Researcher: The target is a metal-sulfur cluster biosynthetic enzyme from Leptospira, possibly just one domain of it: MDLFNPKERQIYEELKHVIEPKIKMSVIDLGLVYNIKVEKYSAKIEITLPSLASPFGEYLQEEIRNRILLISGIKIVQTQVVWFPRWNFDLMAGENSKNKLGIYY

The starting binder is an antibody Fv: VH: QVQLVESGGGLVQPGGSLRLSCAASGLTLRRYMMNWVRQAPGKGLEWVSVINGDDETYYADSVKGRFTISRHNSKNTLYLEMNSLRPEDTAVYYCARNPRVKLRVMDVWGQGTTVTVSS VL: DIQLTQSPSSLSASVGDRVTITCQASQDIDDYLNWYQQKPGKAPKLLIYDATNLVTGVPSRFSASGSGTDFTFTISSLQPEDIATYYCQHIDQTGSYYVTFGGGTKVEIK

Predicted structure:
Amino acid sequence: MDLFNPKERQIYEELKHVIEPKIKMSVIDLGLVYNIKVEKYSAKIEITLPSLASPFGEYLQEEIRNRILLISGIKIVQTQVVWFPRWNFDLMAGENSKNKLGIYY
Amino acid sequence: QVQLVESGGGLVQPGGSLRLSCAASGLTLRRYMMNWVRQAPGKGLEWVSVINGDDETYYADSVKGRFTISRHNSKNTLYLEMNSLRPEDTAVYYCARNPRVKLRVMDVWGQGTTVTVSS
Amino acid sequence: DIQLTQSPSSLSASVGDRVTITCQASQDIDDYLNWYQQKPGKAPKLLIYDATNLVTGVPSRFSASGSGTDFTFTISSLQPEDIATYYCQHIDQTGSYYVTFGGGTKVEIK
């Protein structure tokens, strides 16, 4: 079941290119994106961060806004950091992703 | 094809115990928040529990201390261990998944397994 | 905790009628409300998410609106296959994780 409308799908694909600077993996691959909602010309993106101490929240939100504003038909982008449920690396990682990250520790 | 199949329901006496299973195919359970939702005969839906990783679990007040949600990653199976069962626990029990990016919905449901608690 | 009050608890309507179901939240939940259909003997099926968004493949006669505390679910032209019980749902993630369903609305053909 695909819960994304076409614009939400397009946003999801763009977010694969937004890289968390410390871990060097996309916000999608890390499972940091909790919601994508598009209604008319407005997009709302909810993300979490790997920890409360992460210094990259504003950077990631700005990078997301800048990329999504380039999508035709999107005029307004809102981003929000949410903390619940807790981010869990094991939830977002497949076996290949875990092996890749282990190499870079 | 994504599918969830519950099993392990049955008739049990008050105070008894039962373990429900939810076997998944077409998805890796470890990657998703997984829920149990129940429905008493002729009644509405009632959320029971959720698991997010091995140590992040939440329970409805009505089952706290009596029910335990868990999963076995290599068997790709979700469990609900029910202890100190009461007649009001009589219901069809469904497992349900939250999708990875739309965490505020339950998109995949099993067909349910029936638990009857009576003397 | 947030409660959802769904109205009516049951209704009967003719084929072709417009059917309206309401769901009221005990506090502001923004647009985080979902609608499910449950046919007799079947598991619930998600129809609408985030108050207004129709799931791909769900017939266009289904729609919903609202934000804050007052939400409405509509079947524009009732069909025989729409006989079911409909539930609103909210998932609360603010301080803990908790799921609330409305009491349900049983829809029948008269």

Where does it sit?

Modeller: Across the target's N-terminal residues, the strand region from Tyr34 to Glu46, and the stretch from Phe84 to Ala93. Numbering runs sequentially along each chain. Every structure and binding outcome here is a prediction from a modelled interface, with nothing measured.

Researcher: In heavy-chain CDR-H3, Pro99 rests on target Leu3, while Arg100 grazes Gly31, Val33, Leu91 and Met92. How should Pro99Val with Arg100Trp rank against the starting design?

Modeller: Far below it in predicted binding. The variant has no reliable docked arrangement, so neither its contacts nor the responsible swap can be identified.

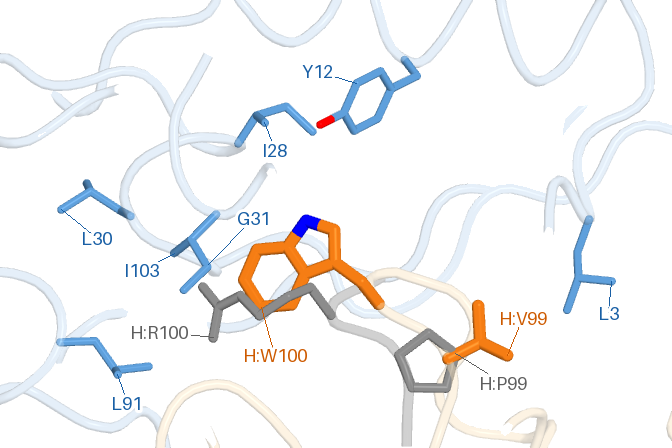
Heavy-chain Pro99Val and Arg100Trp near target Leu3, Gly31 and Leu91, with old side chains gray, new ones orange and target residues blue. Throughout, dashed lines are the polar contacts of just the one model drawn; the text follows the consensus of the predictions, so the two can differ.

Researcher: In light-chain CDR-L1, Asp30 forms a salt bridge with target Lys44, and Asp31 with Lys37. What is the impact of Asp30Glu plus Asp31Met?

Modeller: Negative, the prediction says. Glu30 keeps its bridge, but Met31 only packs on Lys37. The missing charge may matter, though heavy-chain bonds to target Arg86 also disappear.

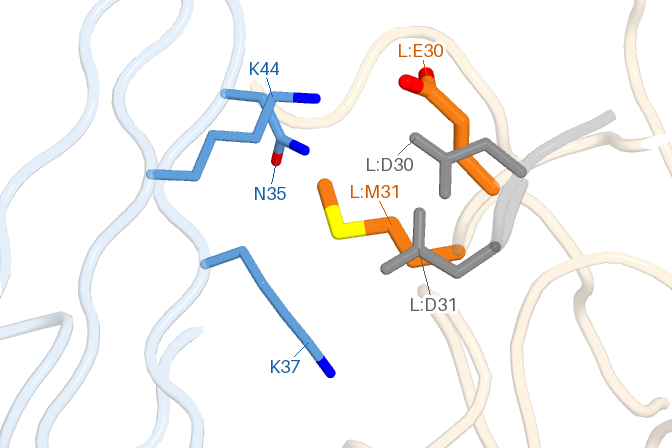
Light-chain Asp30Glu and Asp31Met beside target Lys37 and Lys44.

Researcher: Light-chain Gly95, in CDR-L3, has no lasting target contact. Would Gly95Arg compromise the hold?

Modeller: Unlikely; the predicted hold stays about the same. Arginine finds no steady partner either, and the working design keeps glycine.

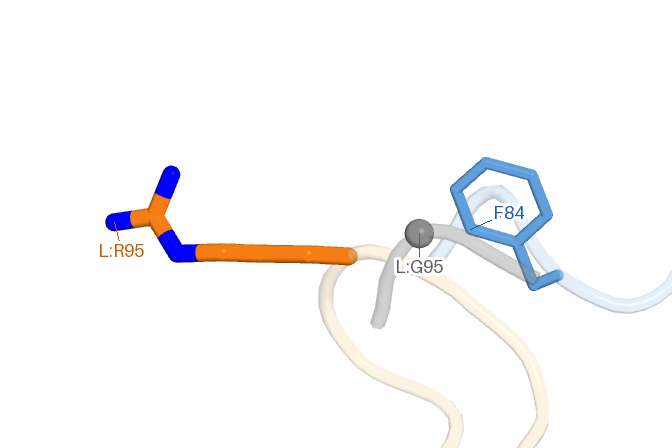
Light-chain Gly95Arg with target Phe84.

Researcher: Heavy-chain Tyr58, in CDR-H2, lies against target Phe84, and heavy-chain Leu103 against Tyr34 and Pro85. What is the outcome of Tyr58Leu with Leu103Arg?

Modeller: A predicted reduction in binding. Both replacements keep those neighbours. Losing an aromatic partner for Phe84 could cost something, as could putting a charge against nonpolar rings; this variant cannot separate them.

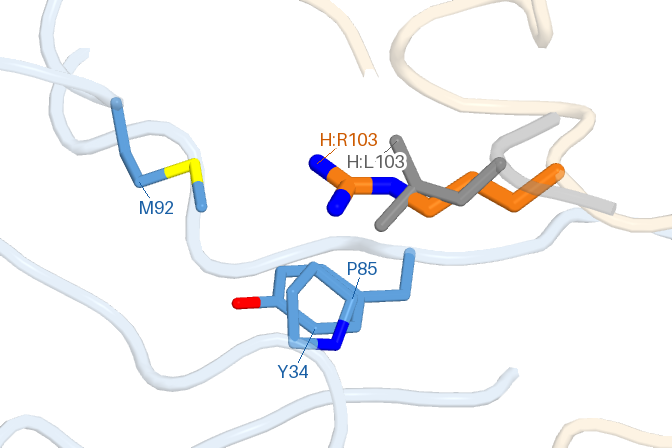
Heavy-chain Leu103Arg beside target Tyr34, Pro85 and Met92.

Researcher: Heavy-chain Arg104 pairs with target Glu46, and light-chain Val55, in CDR-L2, touches Met1 and Leu3. With Arg104Ile and Val55Leu, is the complex more or less stable?

Modeller: Less stable, as modelled. Leu55 keeps the same contacts, but Ile104 only brushes target Asn35, and heavy-chain Val101 loses packing on Asn35 and Ile36. The lost salt bridge is a plausible cause, though untested alone.

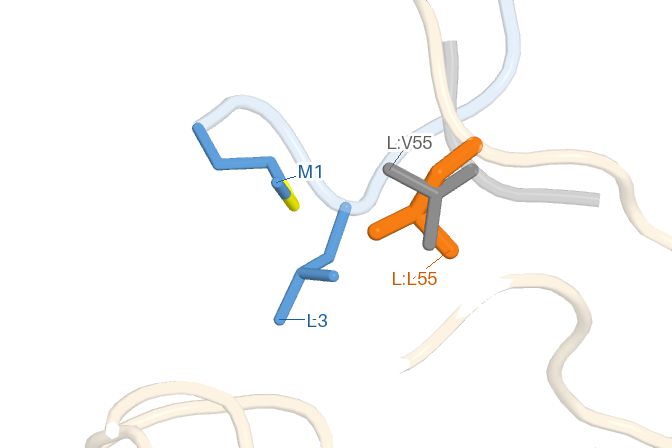
Light-chain Val55Leu beside target Met1 and Leu3.

Researcher: Heavy-chain Gly53, in CDR-H2, hardly reaches target Asn88 and Leu91. Light-chain framework Tyr49 packs on target Leu3 and hydrogen-bonds to its backbone and to Glu8. Do Gly53Tyr and Tyr49Leu reinforce the interaction?

Modeller: Yes, they are predicted to, and both enter the working design. Tyr53 lies against target Pro85, Arg86, Asn88, Leu91 and Met92, bonding to the backbone of Arg86 and Trp87. Leu49 has no steady contact, and heavy-chain Asp54 replaces Asp55 in a salt bridge with Arg86. Filling the space beside glycine may help, but credit belongs to the pair.

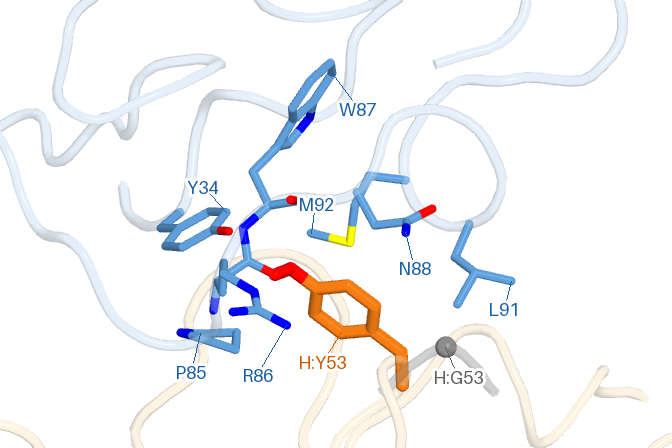
Heavy-chain Gly53Tyr among target Pro85, Arg86, Trp87, Asn88, Leu91 and Met92.

Researcher: Given that bridge to target Arg86, where does heavy-chain Asp54Tyr rank?

Modeller: Below the working design in the prediction. Tyr54 packs on Arg86 and Asn88 and bonds to the target backbone, while heavy-chain Tyr53 loses some of its own contacts there. The ring seems to compete with its neighbour while giving up a useful charge.

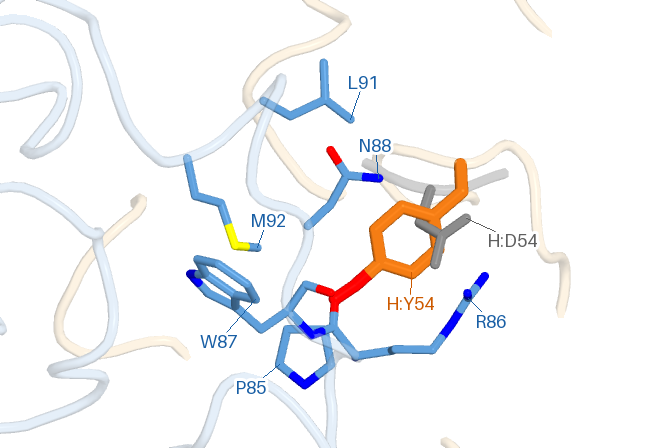
Heavy-chain Asp54Tyr near target Arg86, Trp87 and Asn88.

Researcher: Heavy-chain Tyr53 touches the target loop between Pro85 and Met92. What impact does Tyr53Gln have?

Modeller: A negligible one on computed binding, and tyrosine stays. Gln53 packs only on target Leu91 and Met92, which suggests that the ring and its backbone bonds are dispensable.

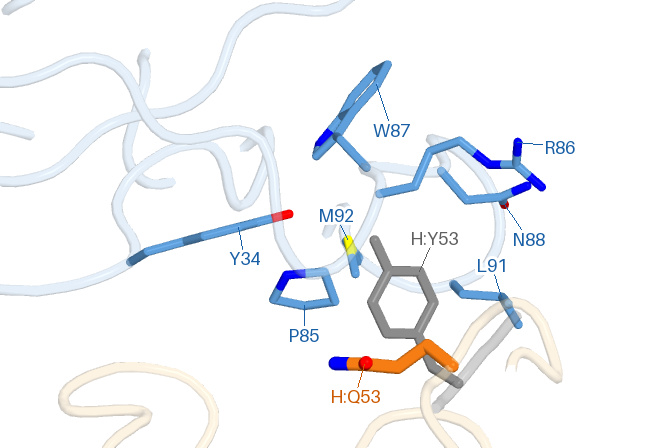
Heavy-chain Tyr53Gln near target Pro85, Leu91 and Met92.

Researcher: Heavy-chain Arg100 now hydrogen-bonds to the backbone of target Leu91 and Met92, and packs on Met92. Would Arg100Val compromise the hold?

Modeller: Yes, the predicted hold weakens. Valine just skims target Val33 and Tyr34. It probably lacks both the reach and the hydrogen-bond donors to engage that backbone.

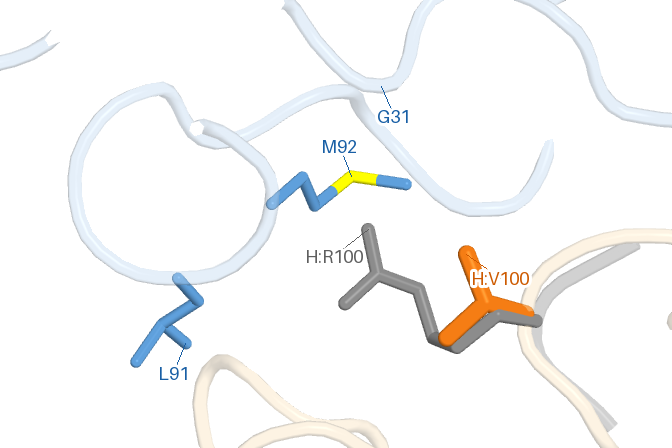
Heavy-chain Arg100Val near target Gly31, Leu91 and Met92.

Researcher: Heavy-chain Lys102, in CDR-H3, packs on target Leu3 and Phe4, forms a salt bridge with Glu8, and bonds to the backbone of Tyr34 and Ile36. What comes of Lys102Tyr?

Modeller: A large reduction in predicted binding. Tyrosine keeps the packing, adds more on Asn35 and Ile36, and still hydrogen-bonds to Glu8 and Ile36. The salt bridge and the Tyr34 bond are gone, so this site likely needs a positive charge more than extra surface.

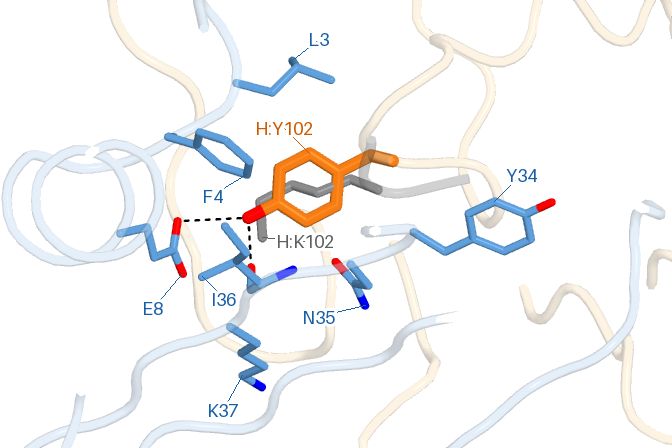
Heavy-chain Lys102Tyr among target Leu3, Phe4, Glu8, Tyr34 and Ile36.

Researcher: Heavy-chain Pro99 still rests on target Leu3. How stable is the complex with Pro99Ser?

Modeller: About equally stable in the model, so proline stays. Serine scarcely meets Leu3, and heavy-chain Lys102 loses its backbone bond to target Tyr34. Neither contact appears essential.

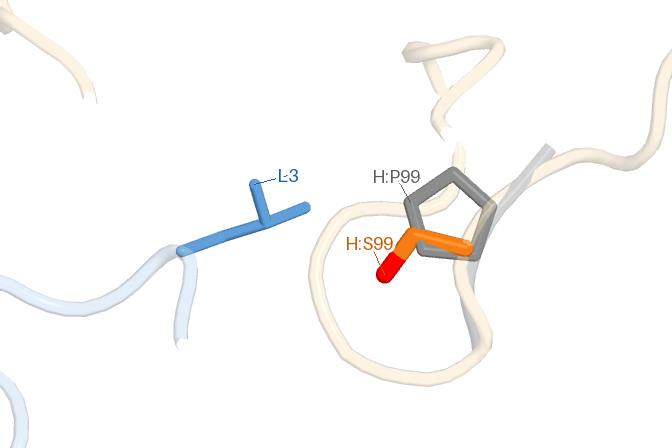
Heavy-chain Pro99Ser beside target Leu3.

Researcher: Heavy-chain Tyr58 packs on target Phe84. Does Tyr58Asp reinforce the interaction?

Modeller: No, it is expected to undermine it. Aspartate makes no lasting contact. A short, charged side chain is probably a poor partner for a phenyl ring, and the earlier leucine variant also lacked an aromatic group here.

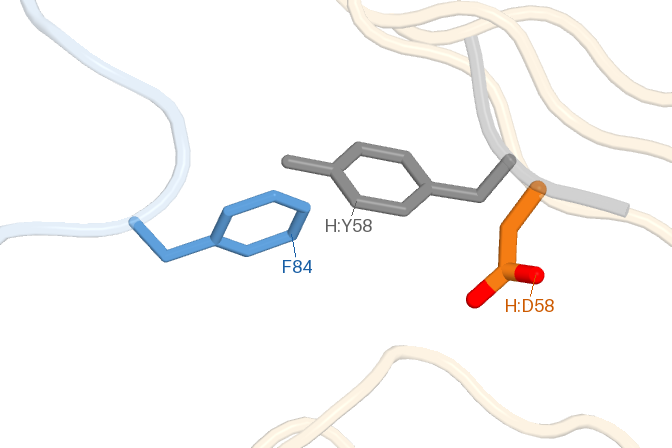
Heavy-chain Tyr58Asp beside target Phe84.

Researcher: Heavy-chain Met33, in CDR-H1, touches target Phe84 and Pro85. How does Met33Leu rank?

Modeller: Above the working design in predicted binding, so it is carried forward. Leu33 touches only Pro85, but heavy-chain Arg30 gains a salt bridge with target Asp90, and heavy-chain Arg31 bonds to Asp90's backbone. The shorter, branched residue may let CDR-H1 settle differently.

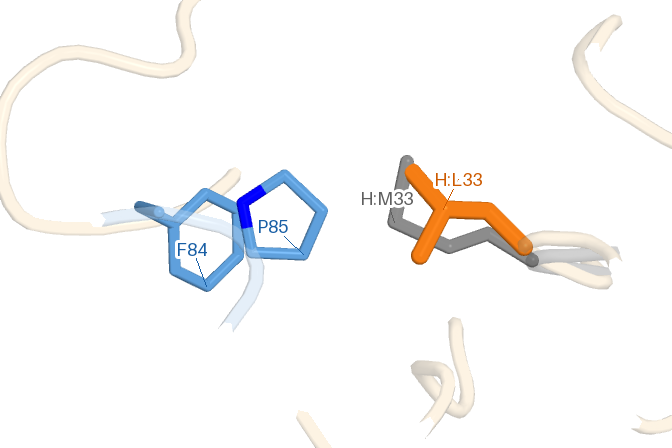
Heavy-chain Met33Leu beside target Phe84 and Pro85.

Researcher: Heavy-chain Arg31 packs on target Leu91 and bonds to the backbone of Asp90 and Met92. Heavy-chain Lys102 retains its contacts, including target Glu8. What is the impact of Arg31Asn with Lys102Tyr?

Modeller: Strongly negative, as computed. Asn31 barely reaches Asp90 and Leu91, and Tyr102 again offers Glu8 only a hydrogen bond. Lys102Tyr alone gave a large predicted loss, so the share from Arg31Asn is unknown.

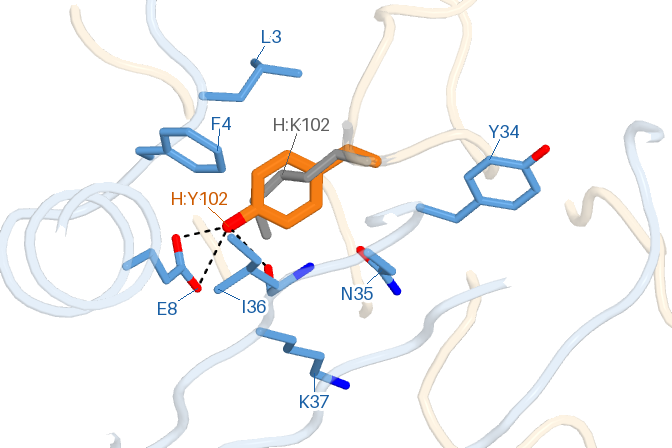
Heavy-chain Lys102Tyr near target Leu3, Phe4, Glu8 and Ile36.

Researcher: Heavy-chain Tyr53 now lies on target Tyr34, Pro85 and Leu91, with heavy-chain Lys102 still at Leu3, Phe4 and Glu8. Would Tyr53Arg plus Lys102Asn compromise the hold?

Modeller: Yes, severely, by the prediction. Arg53 touches only Leu91, Asn102 keeps just the backbone bond to Tyr34, and the heavy-chain bonds to target Asp90 vanish. This fits a need for charge at 102, though Arg53 may contribute.

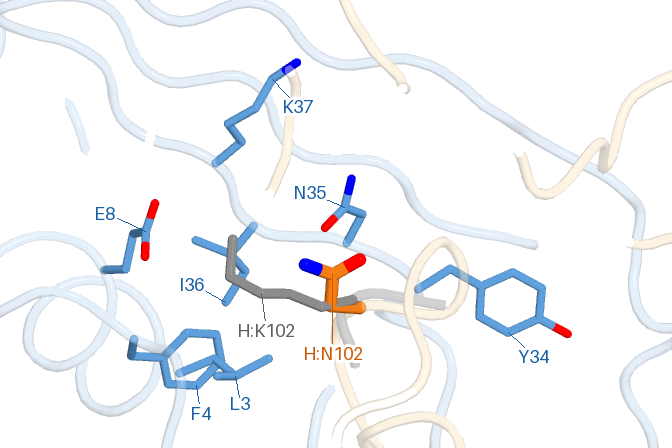
Heavy-chain Lys102Asn near target Leu3, Phe4, Glu8 and Tyr34.

Researcher: Heavy-chain Asn52, in CDR-H2, packs on target Pro85, and heavy-chain Arg100 bonds to the backbone of Leu91. What is the outcome of Asn52Phe with Arg100Lys?

Modeller: A large predicted reduction. Phe52 touches both Phe84 and Pro85, but Lys100 loses the backbone bond, and the heavy-chain bonds to target Asp90 disappear. Lysine may be unable to copy arginine's hydrogen bonding, or the new ring may displace nearby loops.

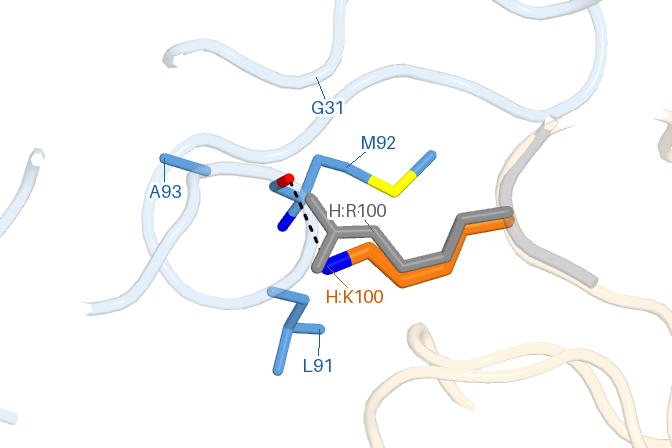
Heavy-chain Arg100Lys near target Gly31, Leu91, Met92 and Ala93.

Researcher: Heavy-chain Pro99 contacts target Leu3, and light-chain Gln93, in CDR-L3, contacts Phe84. Is the complex more or less stable with Pro99Ala and Gln93Met?

Modeller: More stable in the model, and both join the working design. Ala99 only grazes Leu3, Met93 packs on Phe84, and heavy-chain Val101 gains a backbone bond to target Ile36. Methionine may suit the ring better than a polar amide, and alanine may let CDR-H3 adjust, but neither is tested alone.

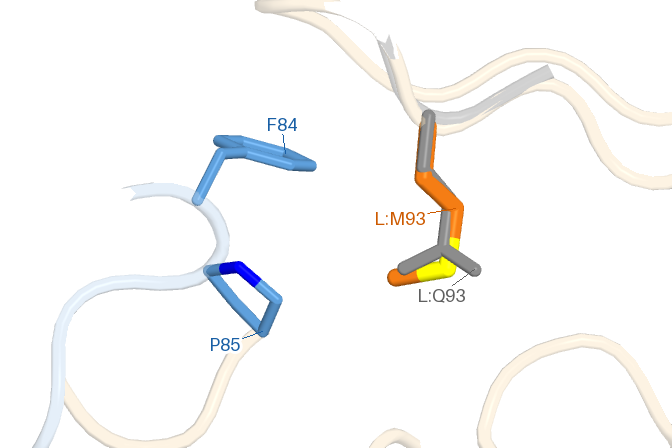
Light-chain Gln93Met beside target Phe84 and Pro85.

Researcher: Heavy-chain Val105, in CDR-H3, only brushes target Leu3. Does Val105Thr reinforce the interaction?

Modeller: No, predicted binding is left much as it is, and valine stays. Threonine is similar in size and makes the same glancing contact, so its hydroxyl probably has little to do.

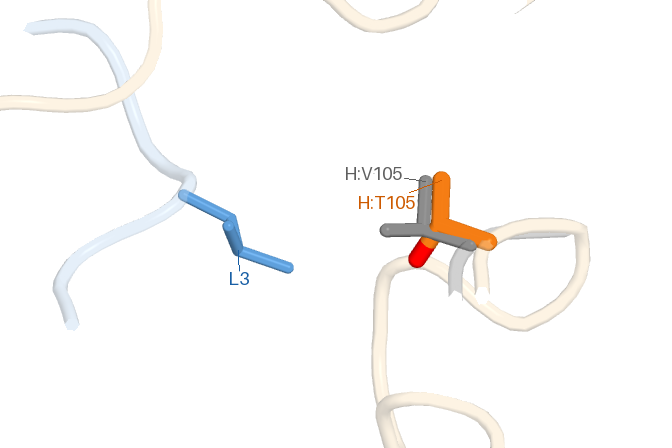
Heavy-chain Val105Thr beside target Leu3.

Researcher: Which design comes out best overall?

Modeller: The one with heavy-chain Met33Leu, Gly53Tyr and Pro99Ala, and light-chain Tyr49Leu and Gln93Met. Its interface is confidently modelled, and its predicted binding is far better than the start's. Its sequence is: VH: QVQLVESGGGLVQPGGSLRLSCAASGLTLRRYLMNWVRQAPGKGLEWVSVINYDDETYYADSVKGRFTISRHNSKNTLYLEMNSLRPEDTAVYYCARNARVKLRVMDVWGQGTTVTVSS VL: DIQLTQSPSSLSASVGDRVTITCQASQDIDDYLNWYQQKPGKAPKLLILDATNLVTGVPSRFSASGSGTDFTFTISSLQPEDIATYYCQHIDMTGSYYVTFGGGTKVEIK

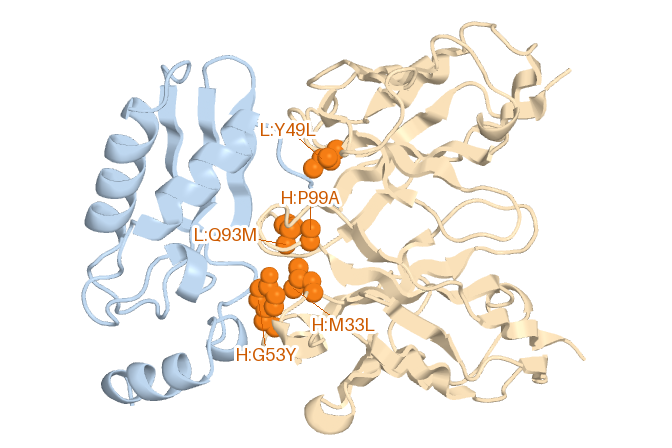
The final complex, with the target pale blue, the binder pale orange and side chains that differ from the start as orange spheres.

Researcher: What does this target want from a binder?

Modeller: The predictions favor matched charges around nonpolar packing. The clearest preference is heavy-chain Lys102, reaching past target Leu3 and Phe4 to Glu8. Heavy-chain Arg100 suits the backbone around target Leu91, and heavy-chain Asp54 suits target Arg86. Paired swaps give weaker support for heavy-chain Arg104 at target Glu46 and light-chain Asp31 at target Lys37.

Target Phe84 and Pro85 favor hydrophobic company: heavy-chain Tyr58 and Leu33, and probably heavy-chain Leu103 and light-chain Met93. Heavy-chain 53 accepts tyrosine or glutamine against target Leu91, and heavy-chain 99 tolerates small residues.

The predictions argue against neutralizing the salt bridges, shortening heavy-chain Arg100, or offering target Phe84 an acid. They also warn against trading a paired charge for a ring, even one that makes more contacts.